Editing a minibinder against a Chryseobacterium DUF6630 family protein

Target, a DUF6630 family protein from Chryseobacterium: MEKYVEIIKLLVSNRDEMNSIIDGLIEIKSNPSLYEDTFFRMPDDSQDITWLAMVDILIESGYAFEIDWKEDYSTAKNQTEILLKNKSVSIDIEKDQDLYHLEAGSFFPLLNEKIEKSGYQLLNLDIDSDSYVSILVNNENINKLLSLDDRIKEYR

Starting binder: SRRRQRRLAALKAQLAALKRRYQRLLQQLKEAAGSDEDDREFRRRRRFRRRAEETPEEERLDTAMQQAQQQFKVVVAEYRAVAAQ

Computed backbone of the complex, before any changes:
Amino acid sequence: MEKYVEIIKLLVSNRDEMNSIIDGLIEIKSNPSLYEDTFFRMPDDSQDITWLAMVDILIESGYAFEIDWKEDYSTAKNQTEILLKNKSVSIDIEKDQDLYHLEAGSFFPLLNEKIEKSGYQLLNLDIDSDSYVSILVNNENINKLLSLDDRIKEYR
Amino acid sequence: SRRRQRRLAALKAQLAALKRRYQRLLQQLKEAAGSDEDDREFRRRRRFRRRAEETPEEERLDTAMQQAQQQFKVVVAEYRAVAAQ
Repeated sequence: MEKYVEIIKLLVSNRDEMNSIIDGLIEIKSNPSLYEDTFFRMPDDSQDITWLAMVDILIESGYAFEIDWKEDYSTAKNQTEILLKNKSVSIDIEKDQDLYHLEAGSFFPLLNEKIEKSGYQLLNLDIDSDSYVSILVNNENINKLLSLDDRIKEYR
Repeated sequence: SRRRQRRLAALKAQLAALKRRYQRLLQQLKEAAGSDEDDREFRRRRRFRRRAEETPEEERLDTAMQQAQQQFKVVVAEYRAVAAQ
């Protein structure tokens, strides 16, 4: 549980939202039989339910986004702008229509280049799916987050 | 309450139905792709797939799978909201 609290503290700035997210995660971890059916990949996946629950809550709370493998740069750009706005960073990310033909594995590193001056970077939360879950991380905290769980990964 | 419990049971039934629909679509997609991989390997490999490599049948099945996932997320959000009451 301590690992999840540390991750949430690094991603969520609002104290009331942070406490609400932590309480929600504790509820699911304490009552797994009540929530097990809310996950597609149970029992076929080795992912622990607490990790999947944290990812779901972060997305629902506006601190992460999930895009399918077919989604384009435009969708990822718009979702990143929402995350930046939640950090009180107002930046217009270049539309760059030349990137619209790229697949996600190629455009996420380029998107990180475009937001570099913001002091933030997108990291991947691996949920063992054909989608990409992204969190927005202050550059100061990247190494700490990467050390907390192997499922937190850089876009390369 | 009895009403709340009935609501939760109905939402769980919807979740189960969406899981079954997704699994049927996934098996059809694996067959259309000619894949013998297990579900986990197949999902991981799809992350690196290019759209241009997809046949019309695969596209139709993938679209239906995405719709089922989206519907599932909506029902999960409602389930969690009711469960928290």

All structures and effects on binding here were computed, not measured, with each outcome resting on a structure prediction model's assessment of the interface.

1. Leu15Val, Glu54Arg, Asp62Met and Arg80Lys gave far lower predicted affinity than the starting binder, which remained the baseline. The mutant could not be placed reliably, so its contacts were unknown. Binder Glu54 and Asp62 had both formed salt bridges with target Lys70, and removing both acids was one plausible cause.

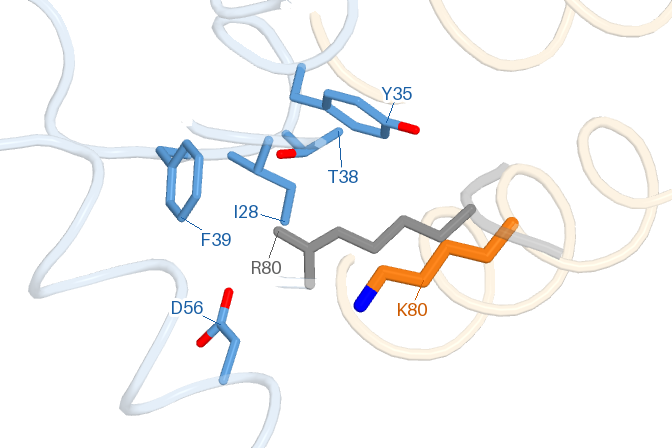
Arg80Lys overlaid on the earlier pose near target Tyr35, Thr38 and Asp56, with the old side chain gray, the new one orange and target residues blue. These views use one predicted model apiece and draw its polar contacts as dashes; some don't hold up in repeat predictions, and the text doesn't count them.

2. With Lys12Met, Arg46Asn, Arg47Trp and Arg80Asp, predicted affinity was lower. The original residues had formed salt bridges with target Asp37, Asp130, Asp126 and Asp56, respectively. All were lost and the binder docked differently, with its Trp47 against target Asp128, Ser129 and Asp130. Stripping positive charge probably suited this acidic surface poorly.

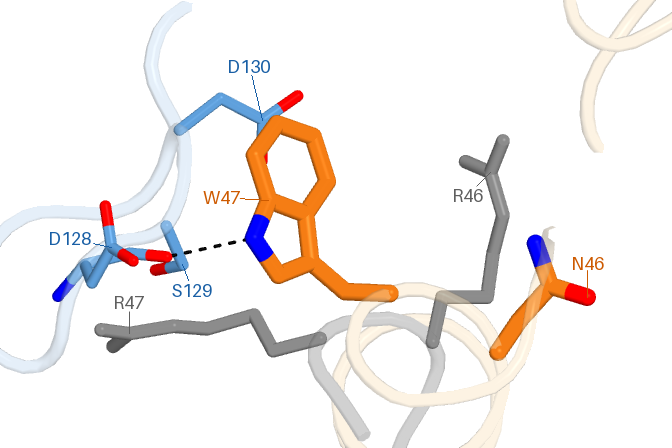
Arg47Trp and Arg46Asn near target Asp128, Ser129 and Asp130, with the old binder overlaid on the new pose.

3. Arg47Trp, Asp62Asn, Tyr79Thr and Arg80Met lowered predicted affinity sharply. No dependable pose emerged. The edits removed the charged partners of target Asp126, Lys70 and Asp56, along with the tyrosine that had hydrogen-bonded to the backbone of target Leu34. Their separate costs could not be resolved.

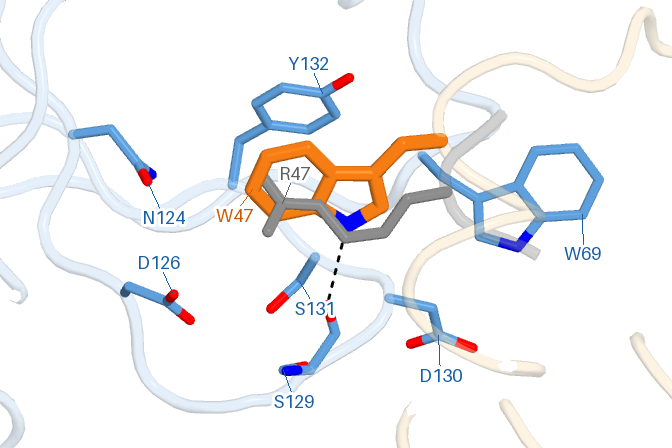
Arg47Trp near target Asp126, Ser129, Asp130 and Tyr132.

4. Leu15Phe alone gave higher predicted affinity and became the baseline. In the binder's first helix, leucine had rested against target Thr38; phenylalanine kept that contact and also reached target Asp37. The broader ring probably covered this patch better, outweighing a lost hydrogen bond from binder Arg51 to the target Lys70 backbone.

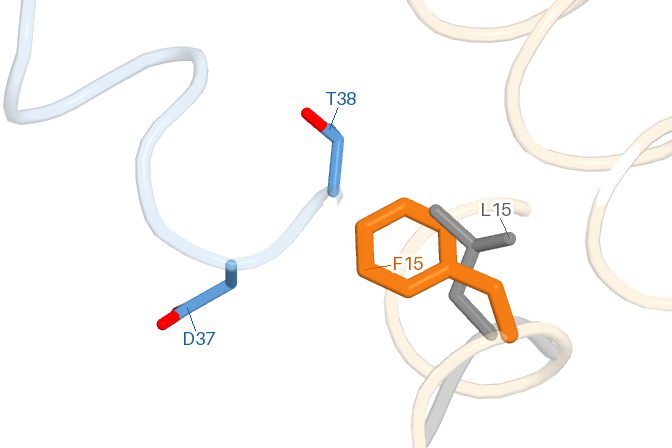
Leu15Phe beside target Asp37 and Thr38.

5. The mutant carrying Arg49Ser, Arg50Thr and Val76Leu had lower predicted affinity than the new baseline. Binder positions 49 and 76 still touched target Trp69 and Thr38, respectively. In the binder's loop, Thr50 settled against target Glu103, but neighboring Arg51 lost its backbone hydrogen bond to that residue, possibly an unfavorable exchange.

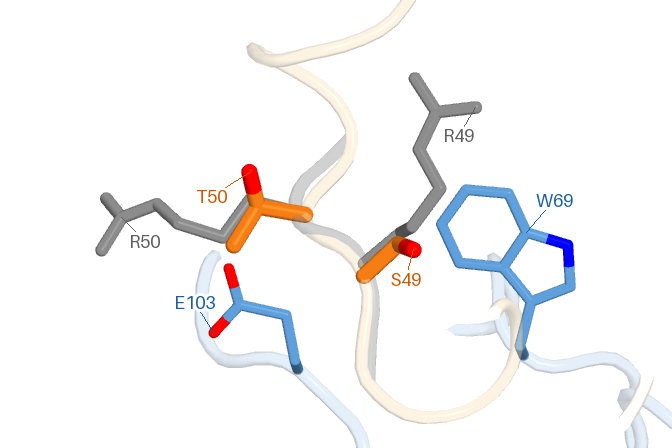
Arg49Ser and Arg50Thr with target Trp69 and Glu103.

6. Arg50Ser, Arg51Pro and Val76Leu also left predicted affinity lower. Binder Pro51 lay against target Lys70 but lacked arginine's backbone hydrogen bond to target Glu103. Proline has no amide hydrogen and restricts the backbone, which may have hurt this loop, although Val76Leu, shared with mutant 5, was also a suspect.

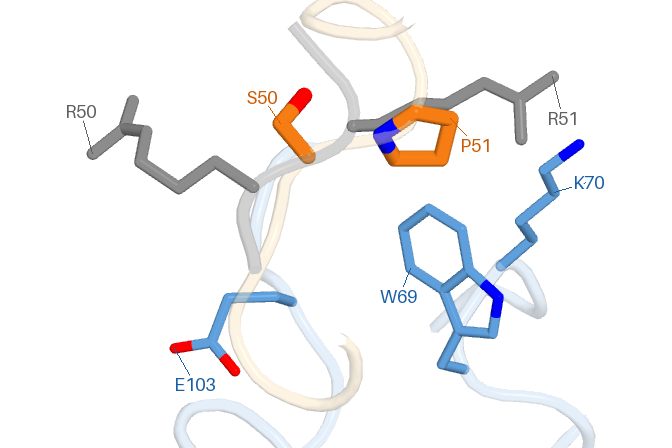
Arg51Pro and Arg50Ser with target Trp69, Lys70 and Glu103.

7. After Lys19Tyr, Arg43Lys, Arg50Leu and Glu54Leu, predicted affinity was much lower. The binder's placement was uncertain. In the baseline, its Lys19 had hydrogen-bonded to the target backbone at Asp37 and Phe39, and its Glu54 had paired with target Lys70, so the loss of polar anchors may have contributed.

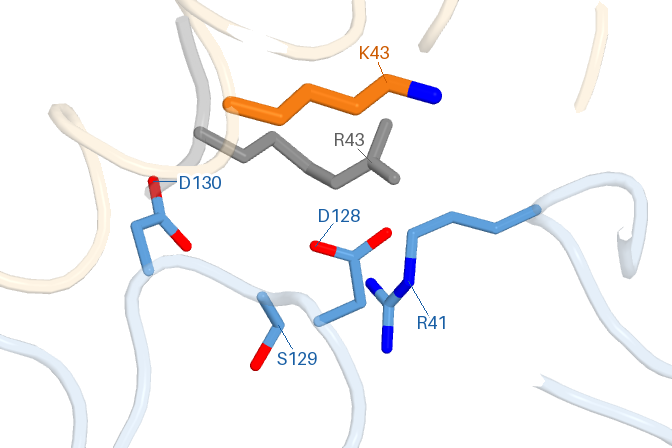
Arg43Lys overlaid on the earlier pose near target Arg41, Asp128, Ser129 and Asp130.

8. Tyr22Phe, Phe72Leu, Val76Arg and Arg80Ile produced far lower predicted affinity. In the binder's third helix, Phe72 had spanned target Thr38, Phe39 and Phe40, whereas leucine reached only Phe40. Binder Ile80 gave up arginine's contacts with target Tyr35, Thr38 and Asp56. A new salt bridge from binder Arg76 to target Glu60 apparently could not compensate.

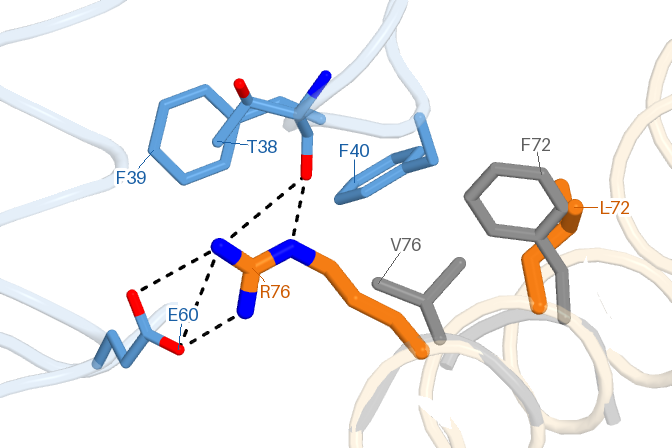
Val76Arg and Phe72Leu near target Thr38, Phe39, Phe40 and Glu60, with the old binder overlaid on the new pose.

9. For Tyr22Ile, Arg46Asn and Tyr79Gly, predicted affinity fell far below the baseline. No trustworthy pose was available to explain it. The edits removed rings that had rested on target Phe40 and Thr38, plus a charged partner of target Asp130. Glycine might also have loosened the binder's third helix.

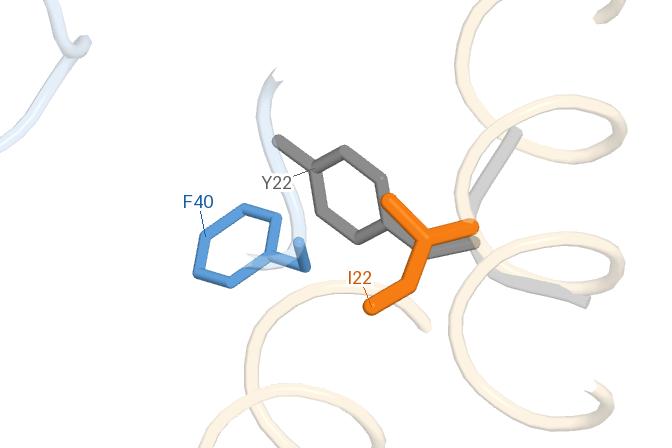
Tyr22Ile overlaid on the earlier pose beside target Phe40.

10. Phe15Met, Arg50Ser, Ala52Glu and Gln69Glu together lowered predicted affinity. Binder Met15 lost the contact with target Asp37 gained in mutant 4. Binder Glu69 stayed on target Phe40 and paired with target Arg41, but brought negative charge close to target Glu66. Reduced packing and repulsion were both plausible causes.

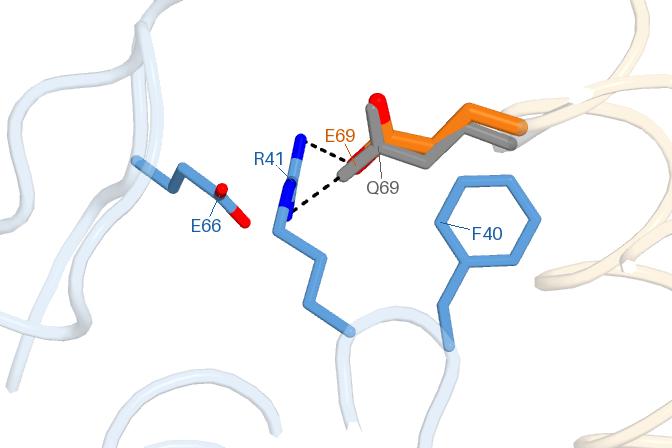
Gln69Glu among target Phe40, Arg41 and Glu66.

11. With Arg50Ser, Gln66Arg and Gln69Lys, predicted affinity was higher, and all three edits joined the baseline. Binder Gln66 had hydrogen-bonded to target Asp68; arginine formed salt bridges with target Asp68 and Glu71. Binder Lys69 stayed on target Phe40 while adding a salt bridge to target Glu66 and a hydrogen bond to target Ser129. Since binder Ser50 only grazed the target, charge matching seemed the likeliest explanation, though no edit was isolated.

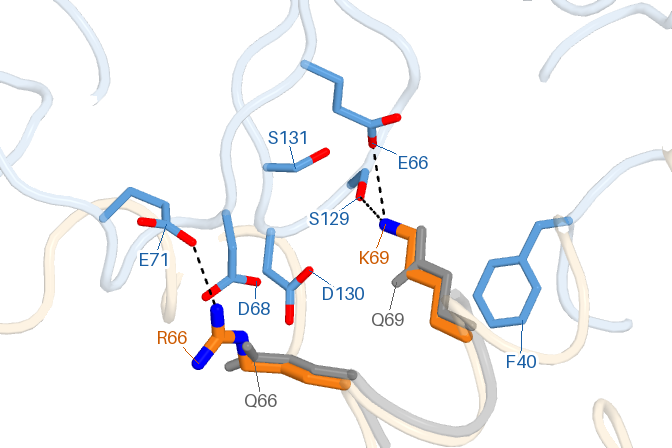
Gln69Lys and Gln66Arg with target Phe40, Glu66, Asp68, Glu71 and Ser129.

12. Arg43Lys, Arg46Pro, Glu59Lys and Asp62Asn gave lower predicted affinity than that baseline. The pose shifted, and binder positions 43, 46 and 62 lost their respective salt bridges to target Asp45, Asp130 and Lys70. Even lysine, which kept the charge at 43, found no lasting contact. Proline may also have distorted the second helix.

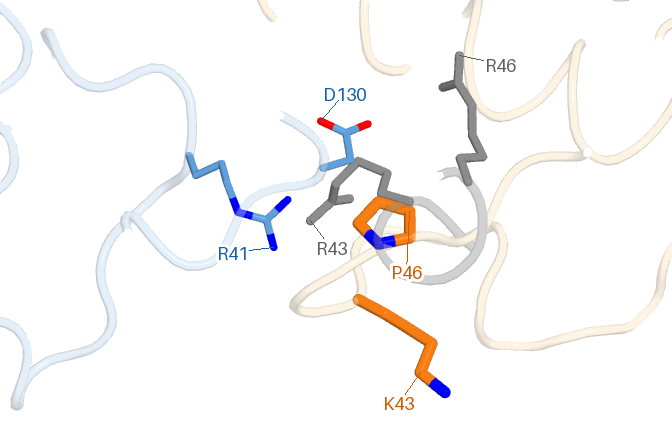
Arg43Lys and Arg46Pro near target Arg41 and Asp130, with the old binder overlaid on the new pose.

13. Combining Arg51Ala, Phe72Ala and Lys73Gly made predicted affinity lower. Binder position 51 lost its hydrogen bond to the target Lys70 backbone, position 72 kept target Phe40 but left Thr38 and Phe39, and position 73 lost its salt bridge to target Glu66. The small replacements probably lacked the necessary reach.

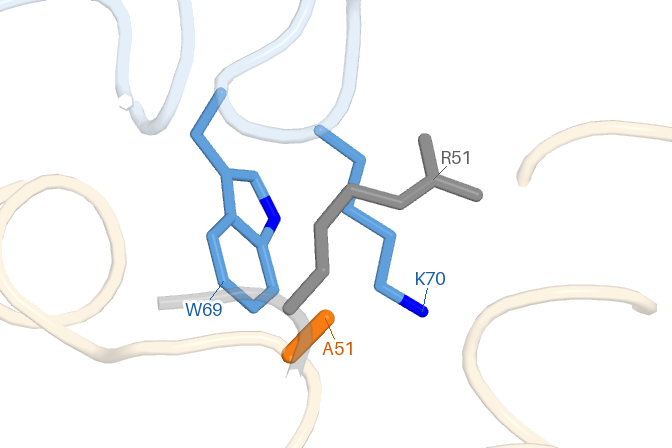
Arg51Ala beside target Trp69 and Lys70.

14. Tyr22Asp alone resulted in lower predicted affinity. The tyrosine, in the first helix, had lain against target Phe40 and Met42. Aspartate still touched Phe40 and gained a salt bridge with target Arg41, but lost Met42. This suggested that a ring on the hydrophobic patch was worth more than an added charge pair.

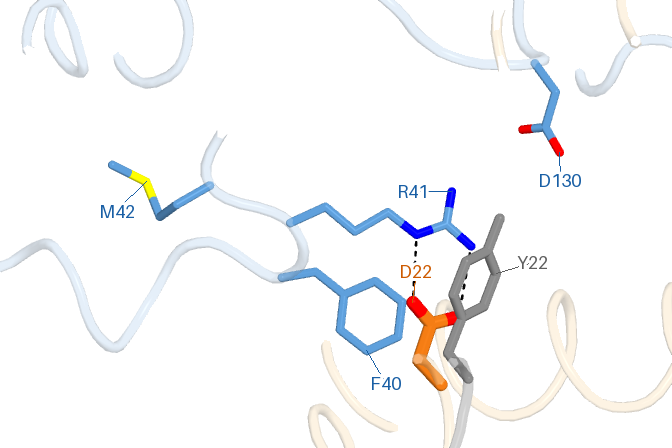
Tyr22Asp with target Phe40, Arg41, Met42 and Asp130.

15. The mutant with Arg4Lys, Phe48Arg, Ser50Thr and Tyr79Leu showed much lower predicted affinity. Binder Tyr79 had contacted target Leu34 and Thr38 and hydrogen-bonded to the Leu34 backbone, while leucine made no consistent contact. The other edited positions had little or no contact beforehand, making Tyr79Leu the leading, though unproven, cause.

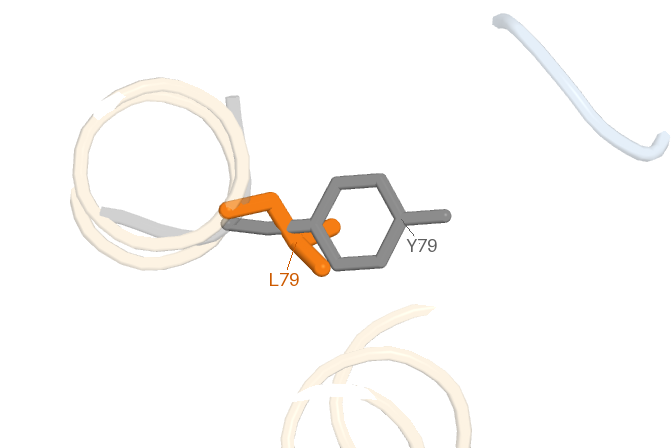
Tyr79Leu with the old binder overlaid on the new pose and no target residue near enough to draw.

16. Arg51Asn, Phe72Tyr and Arg80Met drove predicted affinity far lower. Binder Tyr72 hydrogen-bonded to the target Phe40 backbone but no longer covered target Thr38 and Phe39. Binder Met80 merely brushed target Glu60, where arginine had bridged target Asp56 and Glu60 and hydrogen-bonded to Thr38. As in mutant 8, changing positions 72 and 80 together appeared costly.

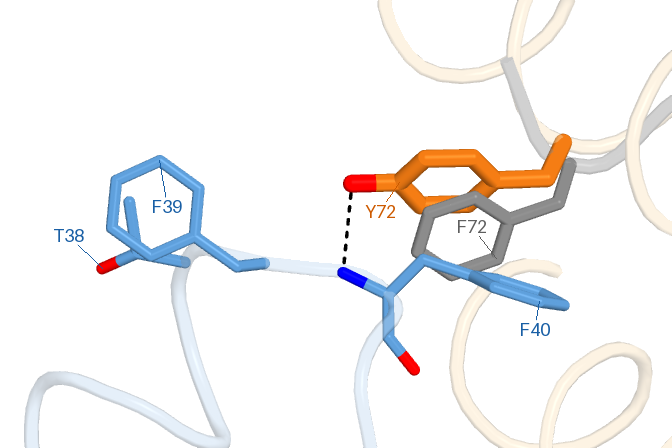
Phe72Tyr near target Thr38, Phe39 and Phe40, with the old binder overlaid on the new pose.

17. For Arg20Gln, Arg43Tyr, Arg46Leu and Val76Ala, predicted affinity was higher, and the mutant became the baseline. Binder position 43 traded a salt bridge with target Asp45 for broader packing across target Phe40, Met42, Ser129 and Asp130. Binder Leu46 still touched Asp130, without the salt bridge, and reached target Trp69. Binder position 20 stayed off the interface and position 76 stayed on target Thr38. Better hydrophobic coverage by the second helix probably helped, but credit belonged to the set.

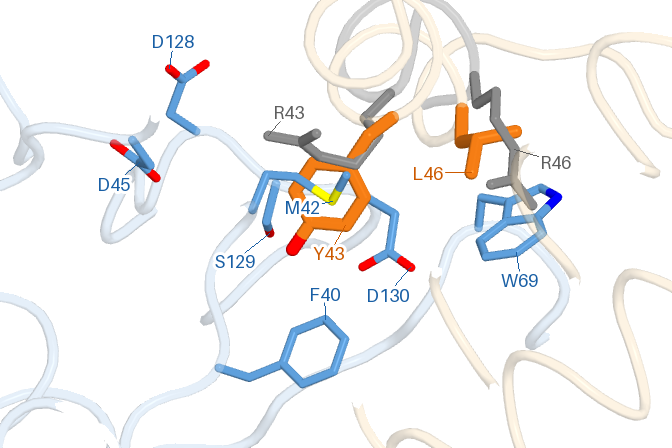
Arg43Tyr and Arg46Leu with target Phe40, Met42, Asp45, Trp69 and Asp130.

Mutant 17 was the best design overall, with far higher predicted affinity than the start. It carried Leu15Phe, Arg20Gln, Arg43Tyr, Arg46Leu, Arg50Ser, Gln66Arg, Gln69Lys and Val76Ala.

Final binder: SRRRQRRLAALKAQFAALKQRYQRLLQQLKEAAGSDEDDREFYRRLRFRSRAEETPEEERLDTAMRQAKQQFKVVAAEYRAVAAQ

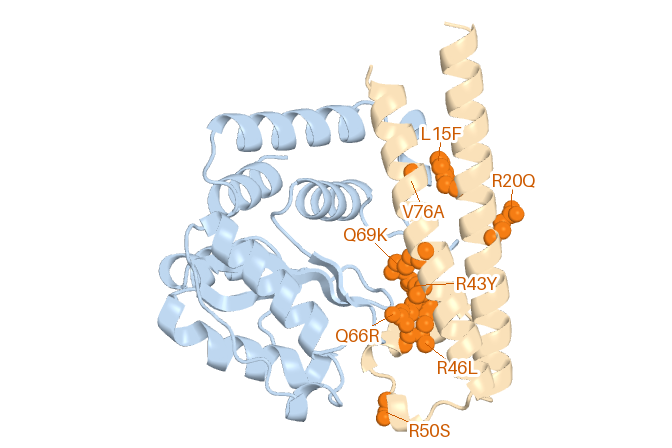
The final complex, with the target pale blue, the binder pale orange and side chains that differ from the start as orange spheres.

The predictions favored aromatic side chains along the target stretch from Leu34 to Met42, supplied by binder Phe15, Tyr22, Tyr43, Phe72 and Tyr79, with binder Leu46 against target Trp69. They also favored long positive side chains at binder positions 66, 69, 73 and 80, facing the target acids Asp56, Glu60, Glu66, Asp68 and Asp130. Target Lys70 suited the opposite charge, from binder Glu54 and Asp62, while binder Arg47 and Arg51 added hydrogen bonds to the target backbone.

The predictions disfavored aspartate at binder position 22, proline at 46 or 51, and every combination that replaced binder Phe72, Tyr79 or Arg80. A new salt bridge was not enough in mutants that also gave up aromatic packing. Only Leu15Phe and Tyr22Asp were tested alone, so the other preferences remained inferences from grouped edits and modelled contacts.